The target is a DUF1922 domain-containing protein from Nanoarchaeota, possibly a single domain of it: MTYAIIKCPHCKKLFIKEIRSKKTLERSITCKICGKNFKIISKKYGNTIIKTFEDIRVAQVYLRKLTEEYYRK

The starting binder is a nanobody: QVQLQESGGGLVQAGGSLRLSCAASGRTYSIYEMGWFRQAPGTEREFVAAIRWSDDDTYYADSVKGRFTISIDKAKNTVYLQMNSLKPEDTAVYYCAAAYIPYPRGEYDYWGQGTQVTVSS

The predicted pose of the binder on its target:
């Protein structure tokens, strides 16, 4: 329903997470890339959500674009 | 918990300008997006403008595009609404709002008390 692009505070890489309810934001999640756990929103790391989408395919296109821009640096 | 404090409202002549401010305090680290809504008597509250905290991307209601500009000072946790070329139909109570995620879409989690903007002809 709602798909978030999340920036891992440990490895700084981006991945998509489905947000089914506001309670998901209070839980720890695991980075798909580095495997470390973190809360989506916390005092230490702030709000790790970059942007949300209602369509997974739009989220995937956006993620690919951000990843390509990141590696151009 | 996030608290929002608006300022800058008032009376202005048509064609004039005002700048609204909204200072956020409390759990400001949780903010994803901040925005402005407005409500005139006898109408539903309507969206005016929003800015995403992560990348400063902005979006506007069609009725204010080209006249209003939203901006943010992240160091002060403050969002601004610069309102130019004001019209009598812009008269409303303006509300600052903040979300840690718009879920469902367009609903904000924290609201200010509102500030009156009155545009005389």
């Amino acid at each position: 329903m709602t798909y978030a692009i999340i920036k891992c505070p440990h490895c700084k890489k981006l991945f998509i997470k489905e947000i089914r309810s506001k309670k998901t934001l209070e839980r720890s999640i695991t980075c798909k890339i580095c495997g470390k756990n973190f809360k989506i929103i916390s005092k230490k790391y702030g709000n790790t959500i970059i942007k949300t989408f209602e369509d997974i395919r739009v989220a995937q296109v956006y993620l690919r674009k951000l990843t390509e821009e990141y590696y151009r640096k | 918990q996030v608290q929002l404090q608006e300022s800058g409202g008032g009376l202005v002549q048509a064609g004039g300008s005002l700048r609204l401010s909204c200072a956020a305090s409390g759990r400001t680290y949780s903010i994803y997006e901040m925005g402005w809504f407005r409500q005139a008597p006898g109408t539903e509250r309507e969206f005016v403008a929003a800015i995403r905290w992560s990348d400063d991307d902005t979006y506007y209601a069609d009725s204010v595009k080209g006249r209003f500009t939203i901006s943010i000072d992240k160091a002060k946790n403050t969002v601004y609404l610069q309102m130019n070329s004001l019209k009598p139909e812009d008269t409303a109570v303006y509300y600052c709002a903040a979300a840690y995620i718009p879920y469902p879409r367009g609903e904000y989690d924290y609201w200010g008390q509102g500030t009156q903007v009155t545009v005389s002809s």

Residues are numbered sequentially along each chain, without an antibody numbering scheme. The binder's CDR1 loop meets a target loop around Ile41 to Asn47, then joins CDR2 along the target strand from Ile50 to Thr52. CDR3 reaches the target's N-terminus, Ile19, and the helix carrying Lys22 and Leu25. All structures and outcomes here are computed predictions, plausible but never measured.

## Round 1: Positions 52, 54 and 103

How do Arg52Asp, Ser54Ile and Tyr103Asp together affect the binder's recognition of the target?

Result: Predicted recognition suffers.

In the starting binder, Arg52 lies against the target's like-charged Lys51, Ser54 hydrogen-bonds to the target's Ile50 backbone, and Tyr103 rests on its Met1 and Thr2. The variant has no reliable modelled placement, so we cannot single out a cause.

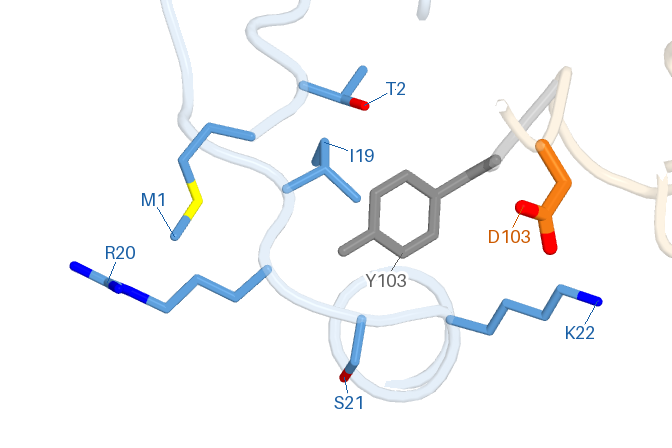
Tyr103Asp near target Met1, Thr2 and Ile19 to Lys22, with the old side chain gray, the new one orange and target residues blue. Throughout, dashed lines are the polar contacts of just the one model drawn; the description keeps to bonds found in a majority of the models.

## Round 2: Position 54

Should we consider Ser54Tyr a downgrade from the best design so far, still the starting one?

Result: No, essentially a lateral move in the model, and we keep serine.

Tyrosine still touches the target's Ile50 but gives up the hydrogen bond. Elsewhere, binder Tyr103 gains a backbone hydrogen bond with target Lys22, which may offset the loss.

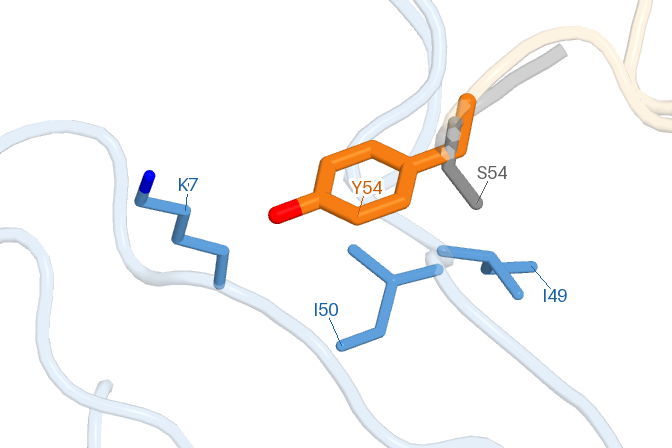
Ser54Tyr beside target Lys7, Ile49 and Ile50.

## Round 3: Positions 101, 103 and 109

Is the variant with Ile101Thr, Tyr103Asp and Asp109Val a stronger or weaker binder?

Result: Weaker, by prediction.

Binder Ile101 nestles against target Ile19, Leu25 and Thr52, while binder Asp109 forms a salt bridge with target Lys22. The changes make positions 101 and 103 more polar and remove that bridge's acid. Any could matter, but the variant's position on the target is too uncertain to tell.

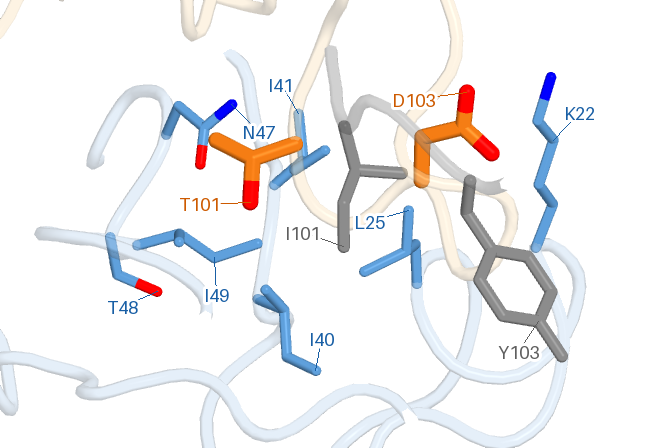
Ile101Thr and Tyr103Asp, laid onto the earlier design's pose, with target Lys22, Leu25, Ile41 and Ile49.

## Round 4: Position 29

Does Tyr29Glu retain, exceed or fall short of the binding of the best design so far?

Result: Its predicted binding falls short.

The binder's Tyr29 spreads over target Ile41, Ser42, Lys43 and Gly46, and its backbone pairs with that of target Asn47. With glutamate, no dependable complex emerges. A flexible, charged side chain probably cannot replace the ring's broad surface.

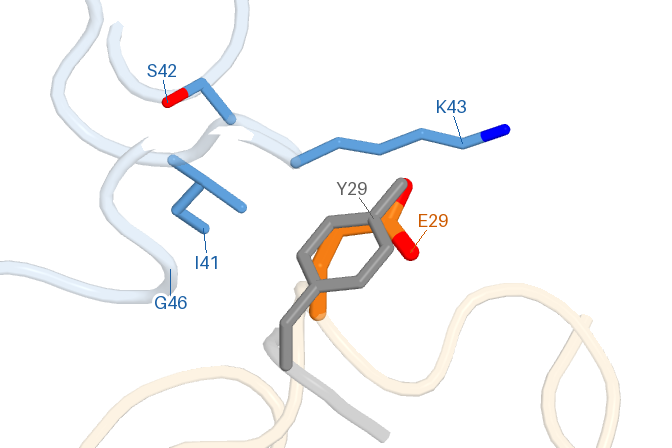
Tyr29Glu at target Ile41, Ser42, Lys43 and Gly46.

## Round 5: Position 31

What does Ile31Asn do to recognition?

Result: Recognition is predicted to suffer.

The binder's Ile31 only grazes target Asn47, yet the model cannot place the variant with confidence. So faint a contact does not explain this; perhaps isoleucine supports the shape of CDR1.

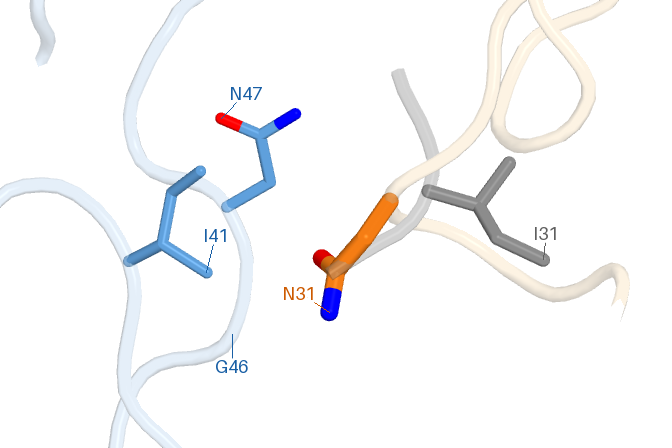
Ile31Asn near target Ile41, Gly46 and Asn47.

## Round 6: Position 103

Is Tyr103Phe a step down from the best design so far?

Result: No, a predicted upgrade, and we carry it forward.

Without its hydroxyl, the binder's ring leaves target Met1, keeps Thr2 and settles against Arg20, Ser21 and Lys22, with a backbone hydrogen bond to Lys22. Binder Ile101 now reaches that lysine too. The less polar ring seems to fit more closely at the start of the target's helix.

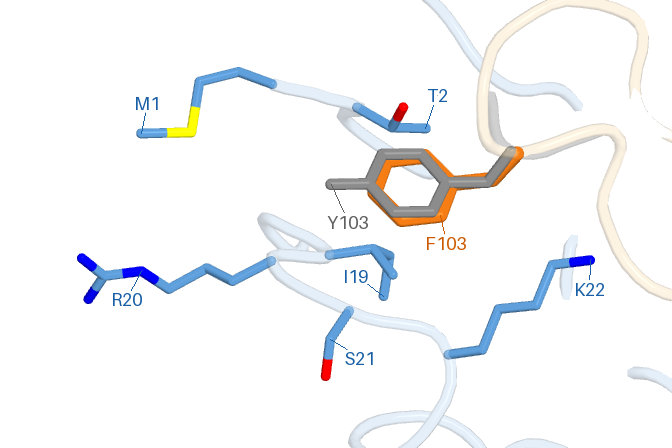
Tyr103Phe among target Met1, Thr2 and Ile19 to Lys22.

## Round 7: Positions 29, 32 and 100

Do Tyr29Trp, Tyr32Met and Tyr100Glu make a stronger or weaker binder?

Result: A weaker one, the model predicts.

Binder Trp29 preserves the old contacts. Met32 still lies on target Ile49 and Lys51 but loses tyrosine's hydrogen bond to the Thr52 backbone. Glu100 gives up contact with target Lys22, Leu25 and Ile41 and brings a negative charge near Glu26. Binder Ile101 also loses target Ile19. Lost contacts and repulsion are both plausible causes.

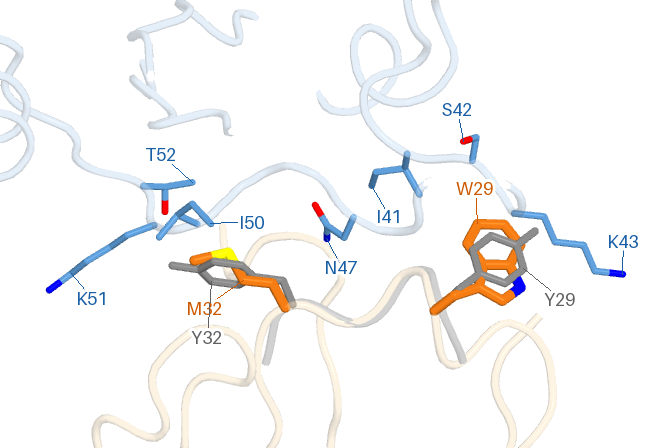
Tyr29Trp and Tyr32Met with target Ile41 to Lys43, Asn47 and Ile50 to Thr52.

## Round 8: Position 30

Does Ser30Leu match, surpass or trail the best design so far?

Result: It trails in computed binding.

Either residue makes a backbone hydrogen bond with target Asn47, but leucine adds no contact, and neighbouring binder Tyr29 loses touch with target Gly46. The extra bulk may nudge CDR1 out of place.

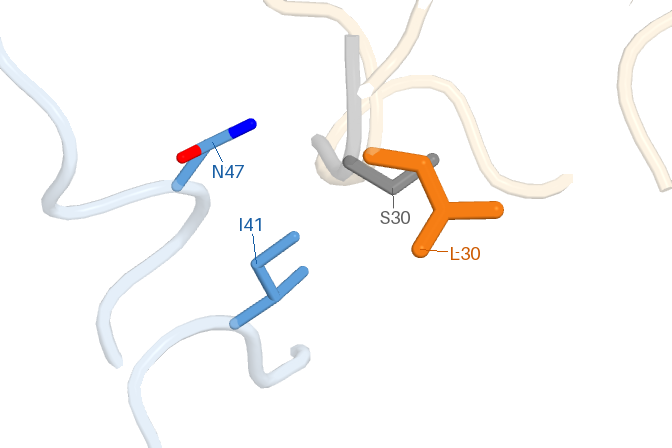
Ser30Leu beside target Ile41 and Asn47.

## Round 9: Position 102

How does Pro102Asn affect recognition?

Result: Predicted recognition improves, making this the best design so far.

Proline merely brushes target Thr52, and asparagine has no lasting contact here, but the surrounding loop shifts. Binder Ile101 gains target Ile49, binder Phe103 trades contact with target Ser21 and Lys22 for Met1, and binder Glu107 forms a salt bridge with Lys22. Removing proline's backbone constraint may let CDR3 settle more favorably.

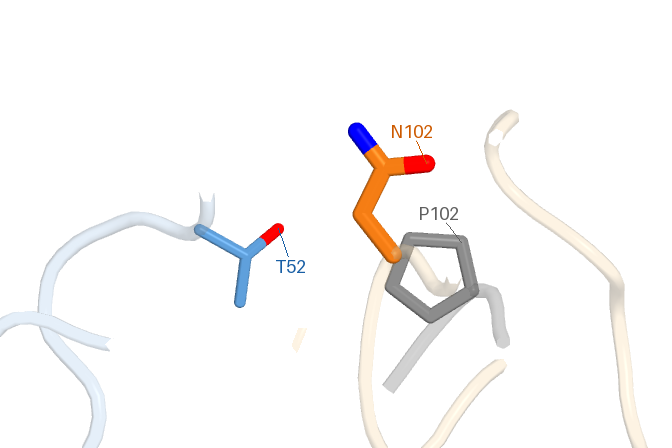
Pro102Asn beside target Thr52.

## Round 10: Positions 32, 101 and 103

Should Tyr32Leu, Ile101Trp and Phe103Tyr together count as a downgrade?

Result: Yes, a large predicted downgrade.

Binder Leu32 keeps target Ile49 but loses Lys51 and the hydrogen bond to Thr52. Trp101 exchanges target Ile49 for Thr2, and Tyr103 moves from the target's N-terminus to Thr52. The salt bridge from binder Glu107 disappears as well. This round alone cannot divide the cost among the changes.

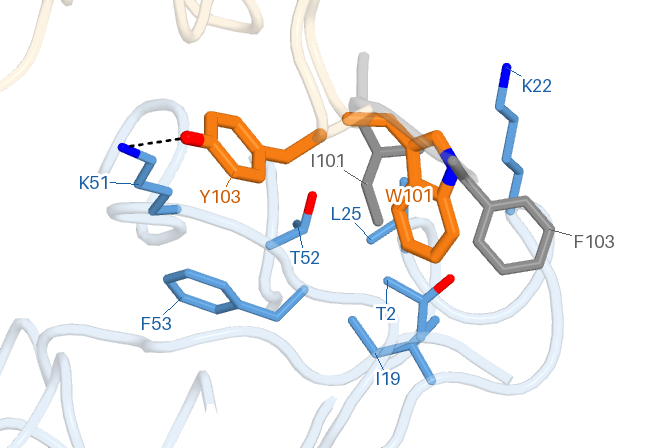
Ile101Trp and Phe103Tyr with target Thr2, Ile19, Lys22, Leu25 and Thr52.

## Round 11: Position 54

Is Ser54Phe stronger or weaker than the best design so far?

Result: Weaker in predicted binding.

Like tyrosine in round 2, phenylalanine touches target Ile50 without serine's hydrogen bond. This time no new contact appears elsewhere, which may account for the difference, although the rings are tested in different designs.

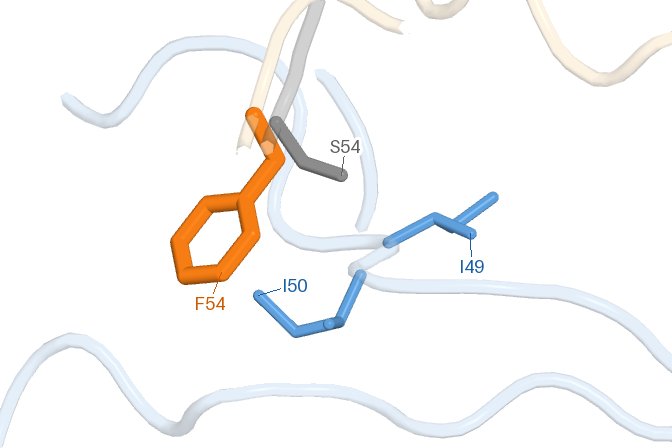
Ser54Phe beside target Ile49 and Ile50.

## Round 12: Position 29

Does Tyr29Phe retain, exceed or fall short of the binding we have?

Result: It is expected to fall short.

Phenylalanine covers the same target loop and keeps the backbone pairing with Asn47, so the contacts offer no explanation. Only the hydroxyl is missing, suggesting that it contributes in some subtler way.

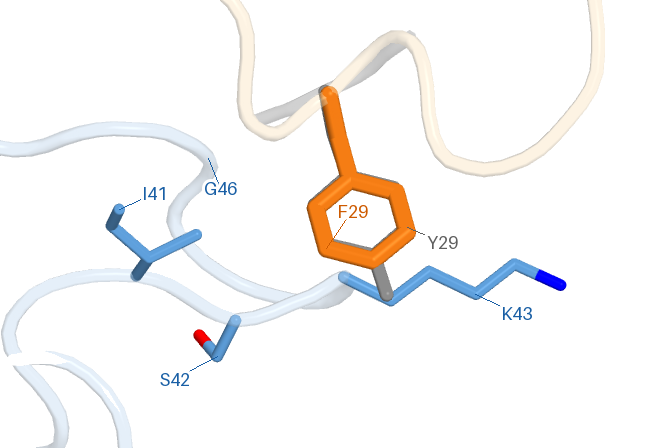
Tyr29Phe at target Ile41, Ser42, Lys43 and Gly46.

## Round 13: Positions 100, 104 and 107

What effect do Tyr100Leu, Pro104Ser and Glu107Asp have on recognition?

Result: Predicted recognition improves greatly, and all three are carried forward.

Binder Leu100 releases target Leu25 but keeps Ile41 and the backbone hydrogen bond with Asn47. Ser104 just reaches target Glu54, where proline had no stable contact, and Asp107 preserves the salt bridge with Lys22. Meanwhile, binder Ile101 gains target Thr2, and binder Phe103 gains target Ile19 and Ser21. CDR3 appears to sit more snugly, though the credit belongs to the set.

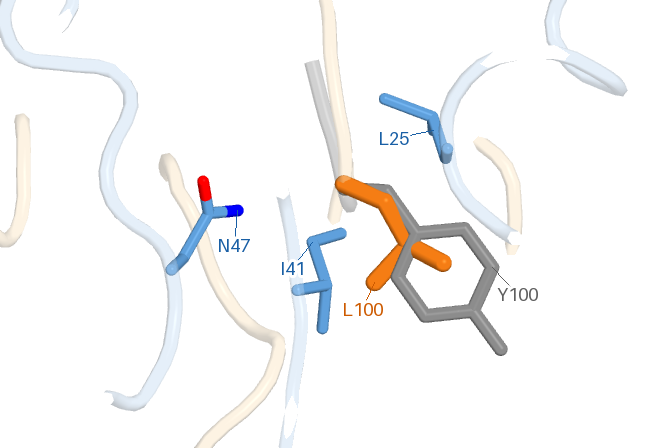
Tyr100Leu beside target Leu25, Ile41 and Asn47.

## Round 14: Position 32

Is Tyr32Leu on its own a downgrade from the best design so far?

Result: Yes, and the predicted drop is large.

Leucine again holds only target Ile49, losing Lys51 and the hydrogen bond to the Thr52 backbone. Tyrosine's reach and hydroxyl probably both matter, and this change could explain much of round 10.

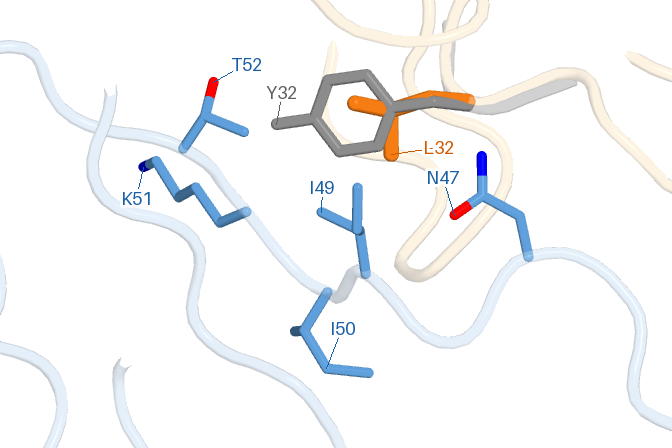
Tyr32Leu along target Asn47 and Ile49 to Thr52.

## Round 15: Position 101

Does Ile101Val make the binder stronger or weaker?

Result: Neither; its modelled binding is about on par, and isoleucine stays.

The shorter valine loses target Thr2, Ile19 and Thr52 but keeps Lys22, Leu25 and Ile49. Those remaining contacts seem to be enough for a branched, nonpolar side chain.

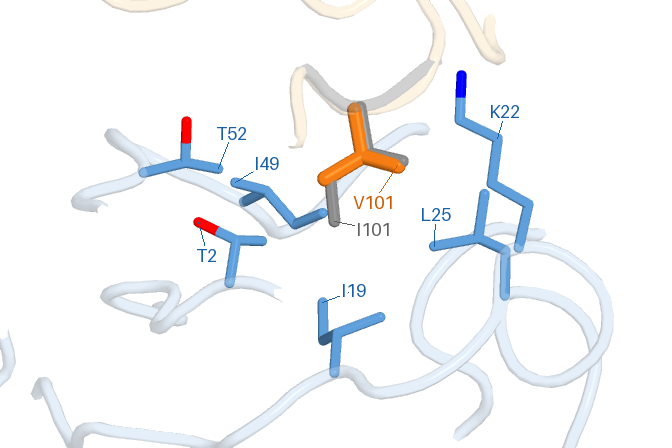
Ile101Val among target Thr2, Ile19, Lys22, Leu25, Ile49 and Thr52.

## Round 16: Position 54

Does Ser54Asp equal, exceed or fall below the best design so far?

Result: Its predicted binding falls below.

Aspartate leaves target Ile50 and only skims Asn47. CDR2 rearranges: binder Arg52 moves off target Lys51 to hydrogen-bond with the Ile50 backbone, while binder Asp57 and Tyr59 engage Lys51. These gains apparently do not repay the loss of serine's direct fit, perhaps because aspartate normally cannot donate a hydrogen bond through its side chain.

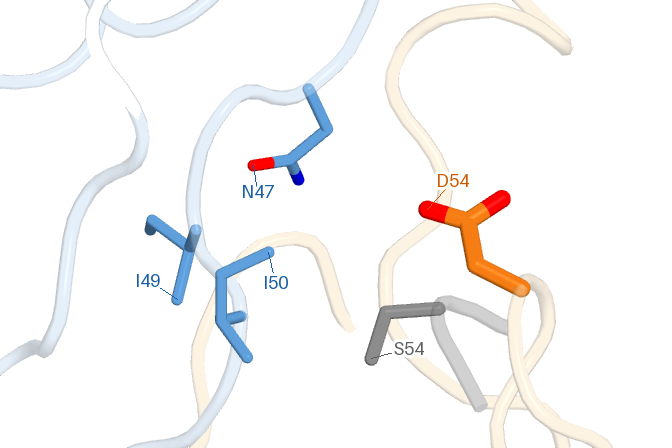
Ser54Asp near target Asn47, Ile49 and Ile50.

## What the target wants

The best design overall comes from round 13: QVQLQESGGGLVQAGGSLRLSCAASGRTYSIYEMGWFRQAPGTEREFVAAIRWSDDDTYYADSVKGRFTISIDKAKNTVYLQMNSLKPEDTAVYYCAAALINFSRGDYDYWGQGTQVTVSS

It carries Tyr100Leu, Pro102Asn, Tyr103Phe, Pro104Ser and Glu107Asp, all in CDR3. It is predicted to bind far better than the starting design, with a confidently modelled interface in which binder Asn102 also makes a backbone hydrogen bond with target Thr52.

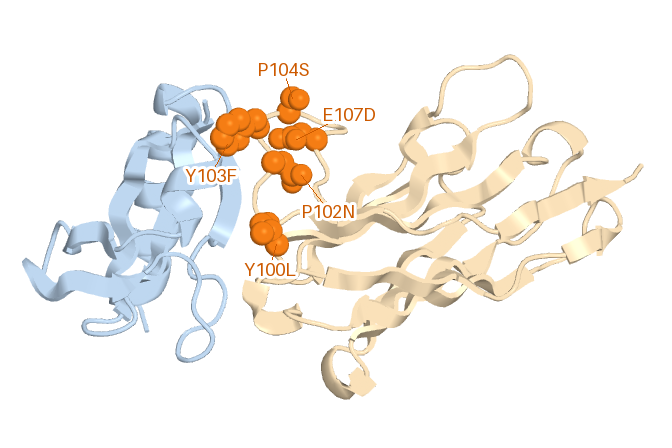
The final complex, with the target pale blue, the binder pale orange and side chains that differ from the start as orange spheres.

In CDR1, the predictions favor tyrosine at 29 to cover the target's Ile41 to Gly46 loop, and especially tyrosine at 32 to span Ile49 and Lys51 and hydrogen-bond to Thr52. They prefer a small serine at 30 and isoleucine at 31. In CDR2, serine at 54 suits the target's Ile50 backbone, with tyrosine roughly equal in an early design.

In CDR3, they favor isoleucine or valine at 101 against target Leu25 and Ile49, asparagine over proline at 102, and phenylalanine at 103 beside the target's helix. Leu100, Ser104 and Asp107 are supported as a group, with the acids at 107 and 109 pairing with target Lys22.

The predictions argue against leucine at binder positions 30 and 32, glutamate or phenylalanine at 29, asparagine at 31, and phenylalanine or aspartate at 54. Acids at 100 and 103 also look unpromising, though they are tested only alongside other changes.